Fitting a minibinder to ribosomal protein uS11

An exposed strand edge offers backbone hydrogen bonds, while the helix beside it mixes oily side chains with charged ones. A binder must cover this patchwork and make up for the water it displaces from polar groups. That is the problem posed by this site on uS11, a protein of the bacterial small ribosomal subunit.

The target sequence: MAKKQKKQKRTVTKGIVHILSTFNNTIVTVTDEQGNTLVWESGGTVGFKGTRKSTPYAAQLAAQKAMKRAIQEYGLQEVEVRIKGAGAGRESALRAVFASGVKVNVIRDITPIPHNGCRPPAKRRV

The starting minibinder, 80 residues long: SPKYYKLEINKEPLYPLFRPFYDYLLDIQGISREDFRNARYERKGDKNHVIFNVRGDEYIIILPARYEREARRILRILRQ

Predicted complex (target, then binder):
Amino acid sequence: MAKKQKKQKRTVTKGIVHILSTFNNTIVTVTDEQGNTLVWESGGTVGFKGTRKSTPYAAQLAAQKAMKRAIQEYGLQEVEVRIKGAGAGRESALRAVFASGVKVNVIRDITPIPHNGCRPPAKRRV
Amino acid sequence: SPKYYKLEINKEPLYPLFRPFYDYLLDIQGISREDFRNARYERKGDKNHVIFNVRGDEYIIILPARYEREARRILRILRQ
Repeated sequence: MAKKQKKQKRTVTKGIVHILSTFNNTIVTVTDEQGNTLVWESGGTVGFKGTRKSTPYAAQLAAQKAMKRAIQEYGLQEVEVRIKGAGAGRESALRAVFASGVKVNVIRDITPIPHNGCRPPAKRRV
Repeated sequence: SPKYYKLEINKEPLYPLFRPFYDYLLDIQGISREDFRNARYERKGDKNHVIFNVRGDEYIIILPARYEREARRILRILRQ
């Protein structure tokens, strides 16, 4: 053989799908249960530039590709989905995860609440 | 294995997360609209729960306390 075989990748049957959907882009990252990245895709990696990276279609393609790679390369079967951000691609990325054939047990919206730096709102009382 | 399915929504817009989940239940899990008609609302702690059961599986939609109107709207959609 002219080139080395790829290292055998470990099997990860249960993982976490992280969808970050901002006004500028959608990024879909698949991790194990400890948060170690297995694969990721984005509007940019699927061929879009500028504001088109945050479109529903770019988000669909990014999620489709990330899920296909995670299933094929790691044997992914079951996920929790975590969604962050309010970009236009939230729904389309989530629909693509559902369509990938993995079992989805939990979906969490972890979008941060806007606030004044890291301080609690003061109502200042307390 | 889990006996229930959970959708937890923490921030607006709420419908773009609810709609794909609802479609997933109908289109991929094969759940019928009649299966949603037993849906009920419960306030548990500081969260709104919309709960329904299908074939022994429990489904729970969870929204923060400030979204009671939205939880009741979801309930009406399920019961249609």

Every structure and binding outcome here is computed, with no measurement behind it. Each candidate makes one swap in the running best, which at first is the starting design.

Binder L17, in the first helix, rests against target I83, R90 and D109. Does L17→Q bind more tightly than the running best?

Result: No, predicted binding is far weaker. No reliable pose emerges, so the reason is an inference: a polar amide probably suits the oily surface of target I83 poorly.

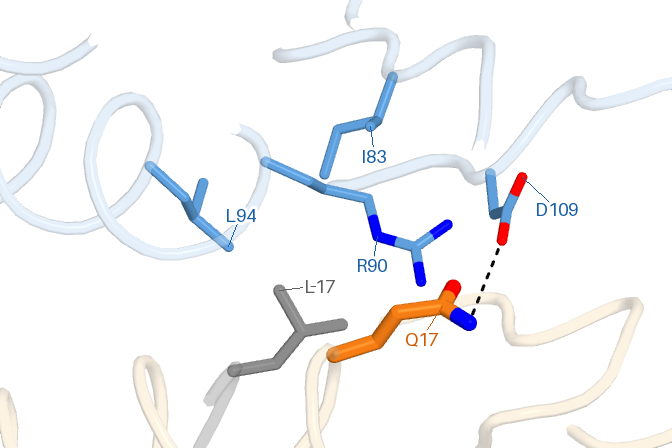
L17→Q beside target I83, R90, L94 and D109, with the old side chain gray, the new one orange and target residues blue. Only one of the repeated predictions is pictured each time, with dashes for its possible hydrogen bonds; some don't hold up in repeat predictions, and the text doesn't count them.

In the same helix, binder P20 lies against target E91, L94, R95 and F98. Is P20→A harmful or helpful to the complex?

Result: Helpful, by a large predicted margin, and it becomes the running best. Alanine keeps these contacts except E91, which binder P16 now meets, and the backbones of binder K11 and P13 gain hydrogen bonds to target R90. Removing proline may let the helix and preceding loop settle better.

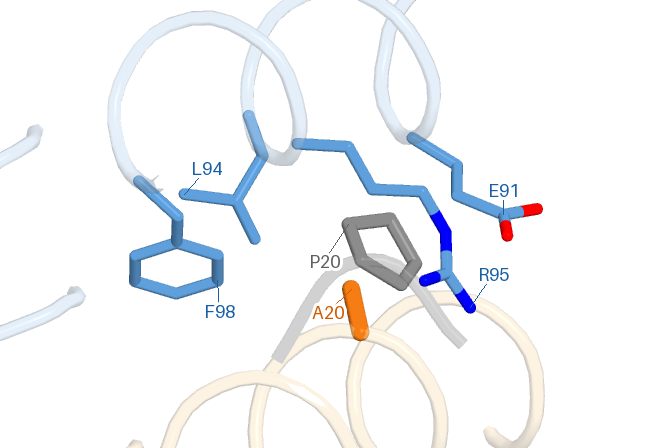
P20→A with target E91, L94, R95 and F98.

Binder R19, next door, now only grazes target R95. Is R19→E an upgrade or a downgrade?

Result: Neither; the prediction is a sideways move, and R19 stays. Glutamate also just brushes target R95, perhaps too loosely for opposite charges to pay off.

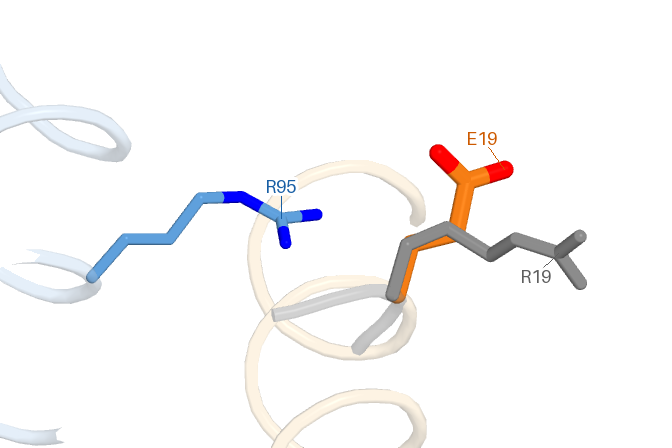
R19→E with target R95.

In the binder's loop, N10 touches target D109 and I113 and hydrogen-bonds to D109 and the T111 backbone. Would N10→Q bind less well than the running best?

Result: No, it is expected to bind about as well, and N10 stays. The longer amide loses the bond to target T111 but keeps the rest, suggesting that bond is dispensable.

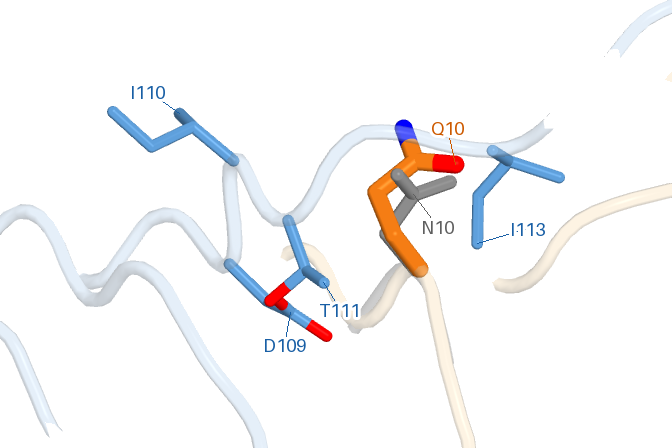
N10→Q with target D109, I110, T111 and I113.

Binder Y4, in the first strand, skims target N105 and V106. With Y4→T, would the binder hold on more firmly?

Result: No, the modelled grip is about the same, so Y4 remains. Threonine skims only target N105, and the ring apparently contributes little.

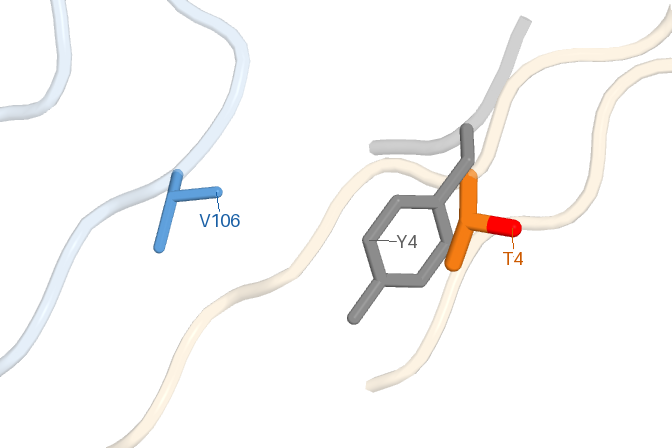
Y4→T with target V106.

Binder D27, in the first helix, has no lasting contact with the target. How does D27→N compare with the running best?

Result: It probably matches it in predicted binding, and is set aside. Asparagine makes no lasting contact either, which may be why removing the charge matters little.

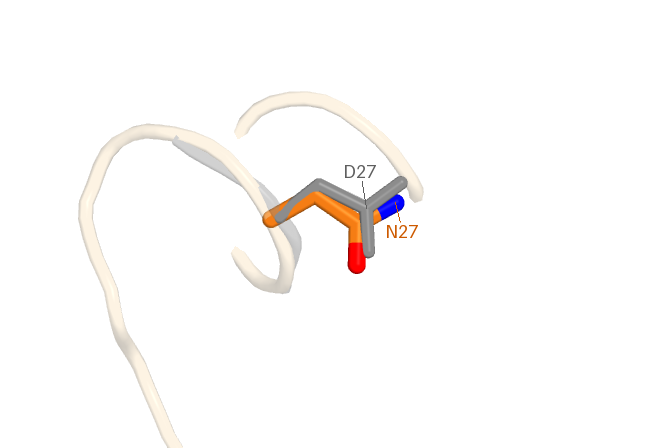
D27→N, with no target residue near enough to draw.

Binder P13, in the loop, hydrogen-bonds to target R90 through its backbone. Does P13→D bind more tightly?

Result: No, computed binding is far weaker. Aspartate forms a salt bridge with target R90, but binder K11 loses its backbone bonds to target R90 and D109. Proline's stiffness may hold the loop in a shape worth more than the added charge pair.

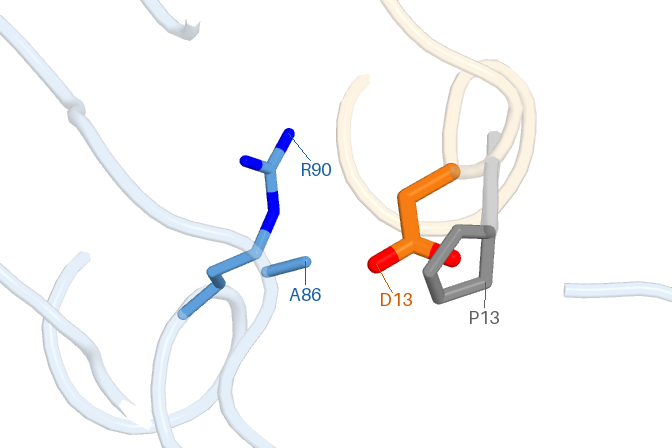
P13→D with target A86 and R90.

Binder F21 reaches from the first helix to target I107. Is F21→Y harmful or helpful?

Result: Helpful in the prediction, and it joins P20→A in the running best. Tyrosine touches target F98 as well as I107, while binder K11 picks up target I113. The gain plausibly comes from a ring that spans the target's helix and strand.

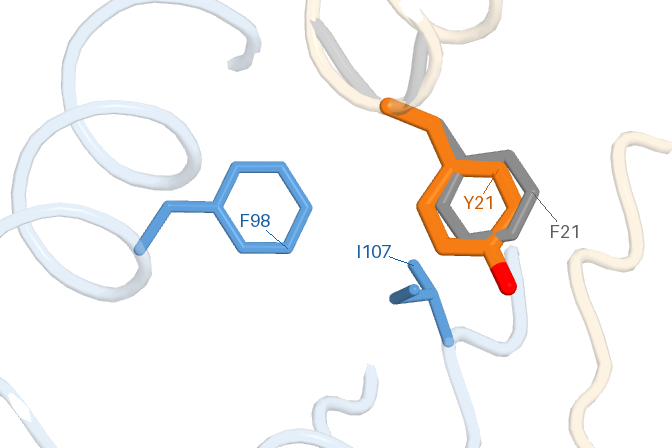
F21→Y with target F98 and I107.

Binder L17 now nestles against target I83 and R90. Is L17→N an upgrade or a downgrade?

Result: A steep predicted downgrade, with no trustworthy pose. Both the shorter and the longer amide fare badly here, which points to a need for nonpolar packing.

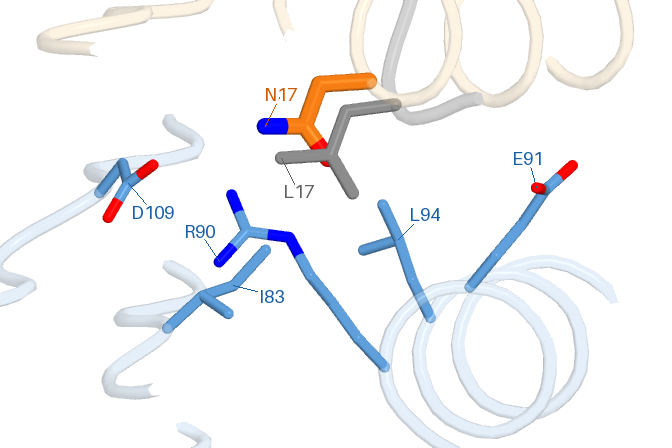
L17→N with target I83, R90, E91, L94 and D109.

Binder A20 now sits against target R95. Would A20→D bind less well?

Result: Yes, far less well in the model. Aspartate adds a salt bridge to target R95, but binder N10 loses its backbone bond to target D109 and its contact with I113. Like proline, aspartate suits a helix less than alanine does, and its charge may be costly near target L94 and F98.

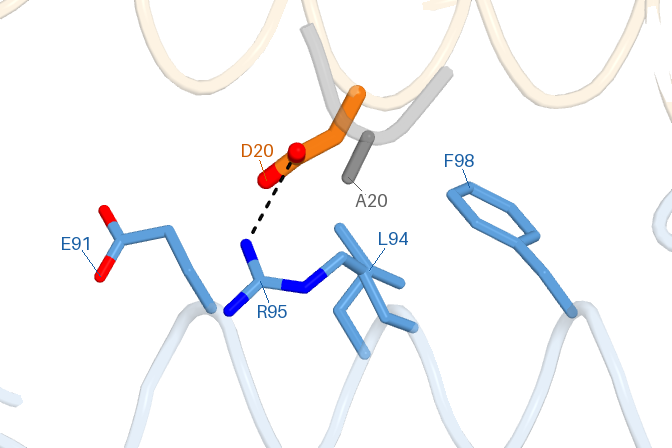
A20→D with target E91, L94, R95 and F98.

Binder K11 leans on target T111 and I113, and its backbone bonds to target R90 and D109. With K11→R in this loop, would the binder hold on more firmly?

Result: No, it is predicted to hold about as firmly, and K11 stays. Arginine keeps only the target T111 contact, so the contacts alone do not explain the tie.

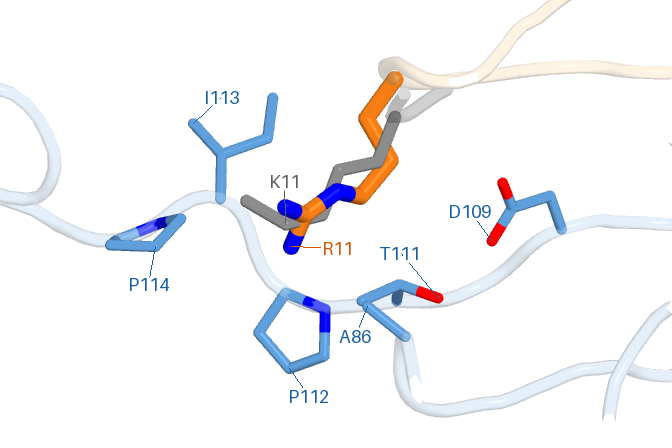
K11→R with target A86, D109, T111, P112, I113 and P114.

Binder R66, in a later loop, just reaches target I113. How does R66→F compare with the running best?

Result: The two probably match in predicted binding, so R66 remains. Phenylalanine lies against target I113 and G117 through P120, and binder E70 gains a salt bridge to target R119. Binder N10 and K11 lose some contact, which may offset the larger footprint.

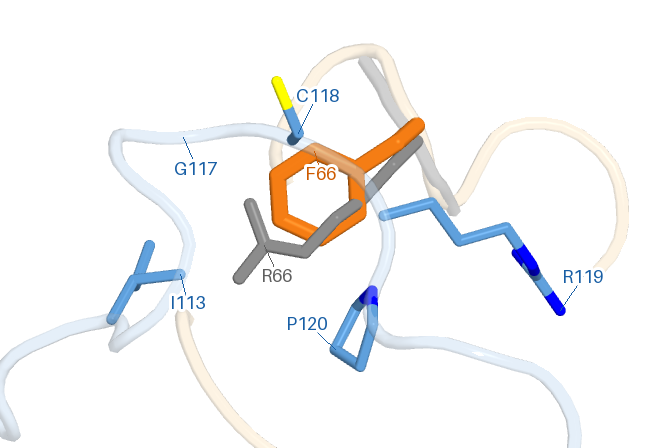
R66→F with target I113, G117, C118, R119 and P120, the old binder laid onto the new pose.

Binder N10 still meets target D109, T111 and I113. Does N10→W bind more tightly?

Result: No, modelled binding is much weaker. Tryptophan finds no stable contact and the binder shifts, bringing its Y21 to target V104 and taking its Y5 off target K103 and N105. Since glutamine is tolerated, the large ring is probably too bulky.

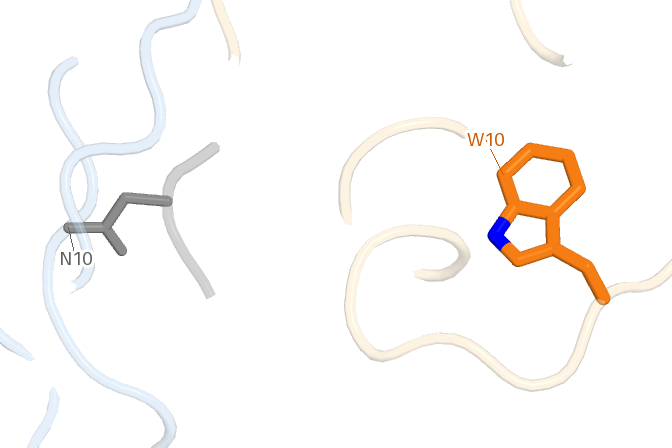
N10→W, the old binder laid onto the new pose, with no target residue near enough to draw.

Binder E12, in the same loop, lightly brushes target A86 and R90. Is E12→I harmful or helpful?

Result: Very harmful to predicted binding. Isoleucine makes no lasting contact, binder K11 loses hold of target R90 and I113, and binder L17 leaves target I83. A branched, oily residue may distort the loop, or the negative charge near target R90 may be missed.

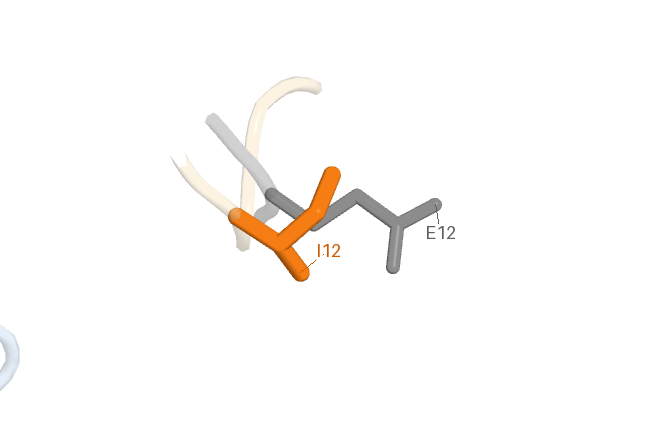
E12→I, with no target residue near enough to draw.

Binder I9, in the first strand, is in glancing contact with target R90 and D109. Is I9→L an upgrade or a downgrade?

Result: A predicted upgrade, carried forward with P20→A/F21→Y. Leucine only grazes target D109, so its own contacts do not explain the gain. Binder K3 no longer sits near the like-charged target K103, which might help.

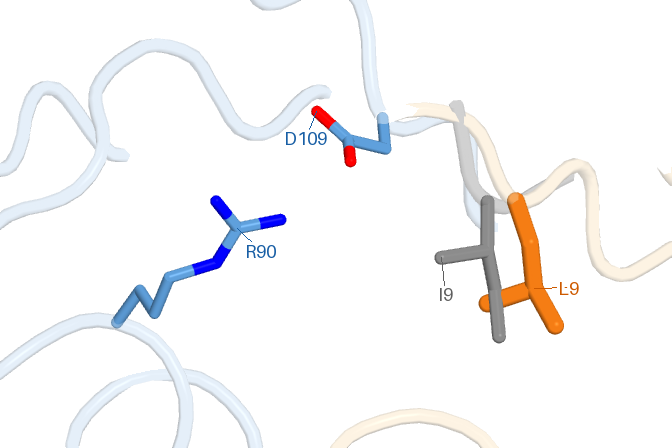
I9→L with target R90 and D109.

Binder E8 pairs its strand backbone with target I107 and D109 and forms a salt bridge with target R108. Would E8→K bind less well?

Result: Yes, it is expected to bind far less well. Lysine keeps no steady contact, even through its backbone. Repulsion from target R108 probably pries this part of the strand away.

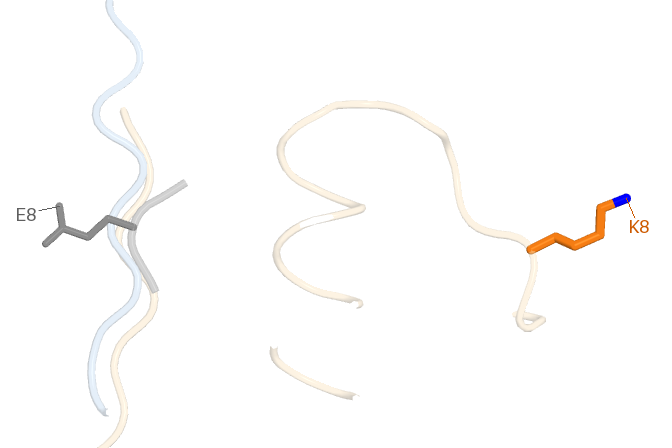
E8→K, the old binder laid onto the new pose, with no target residue near enough to draw.

Binder Y21 spans target F98 and I107. With Y21→R, would the binder hold on more firmly?

Result: No, far less firmly by prediction, and no dependable pose appears. Arginine likely puts a charge on an oily patch that either aromatic ring can cover.

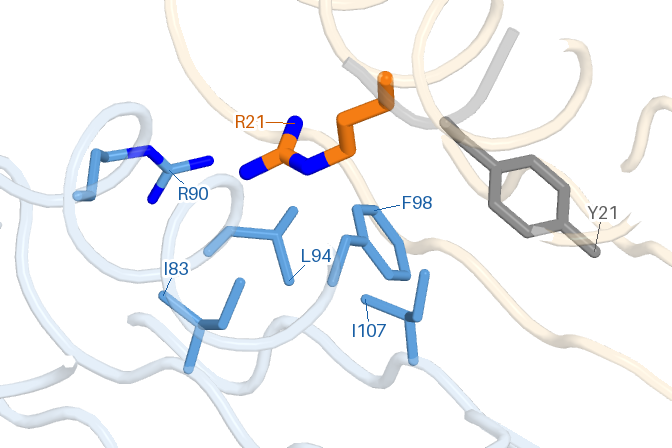
Y21→R with target I83, R90, L94, F98 and I107.

The best design overall is I9→L/P20→A/F21→Y, predicted to bind far better than the start, with a confidently modelled interface.

Its sequence: SPKYYKLELNKEPLYPLFRAYYDYLLDIQGISREDFRNARYERKGDKNHVIFNVRGDEYIIILPARYEREARRILRILRQ

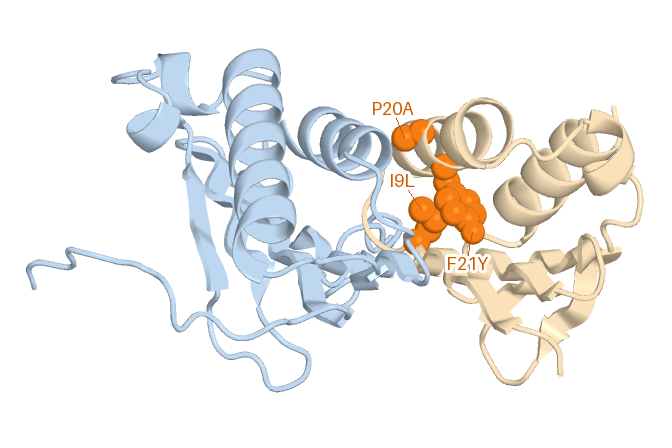
The whole final complex, target pale blue and binder pale orange, with the side chains changed by I9→L/P20→A/F21→Y as orange spheres.

The predictions favor a binder strand that pairs with target N105, I107 and D109 through binder positions 6 and 8, with glutamate at 8 facing target R108 and leucine preferred to isoleucine at 9. On the binder's helix, they favor nonpolar L17 against target I83, small A20 against target R95, and aromatic Y21 across target F98 and I107. Binder Y24 and I28 also cover target F98, and binder D23 pairs with target R95, though no swap tests these.

In the binder's connecting loop, the predictions favor a modest amide at 10, lysine or arginine at 11, glutamate at 12 and proline at 13. They argue against a positive charge at 8 or 21, a bulky ring at 10, isoleucine at 12, an amide at 17, proline at 20, and aspartate at 13 or 20, even though it forms a salt bridge in both places.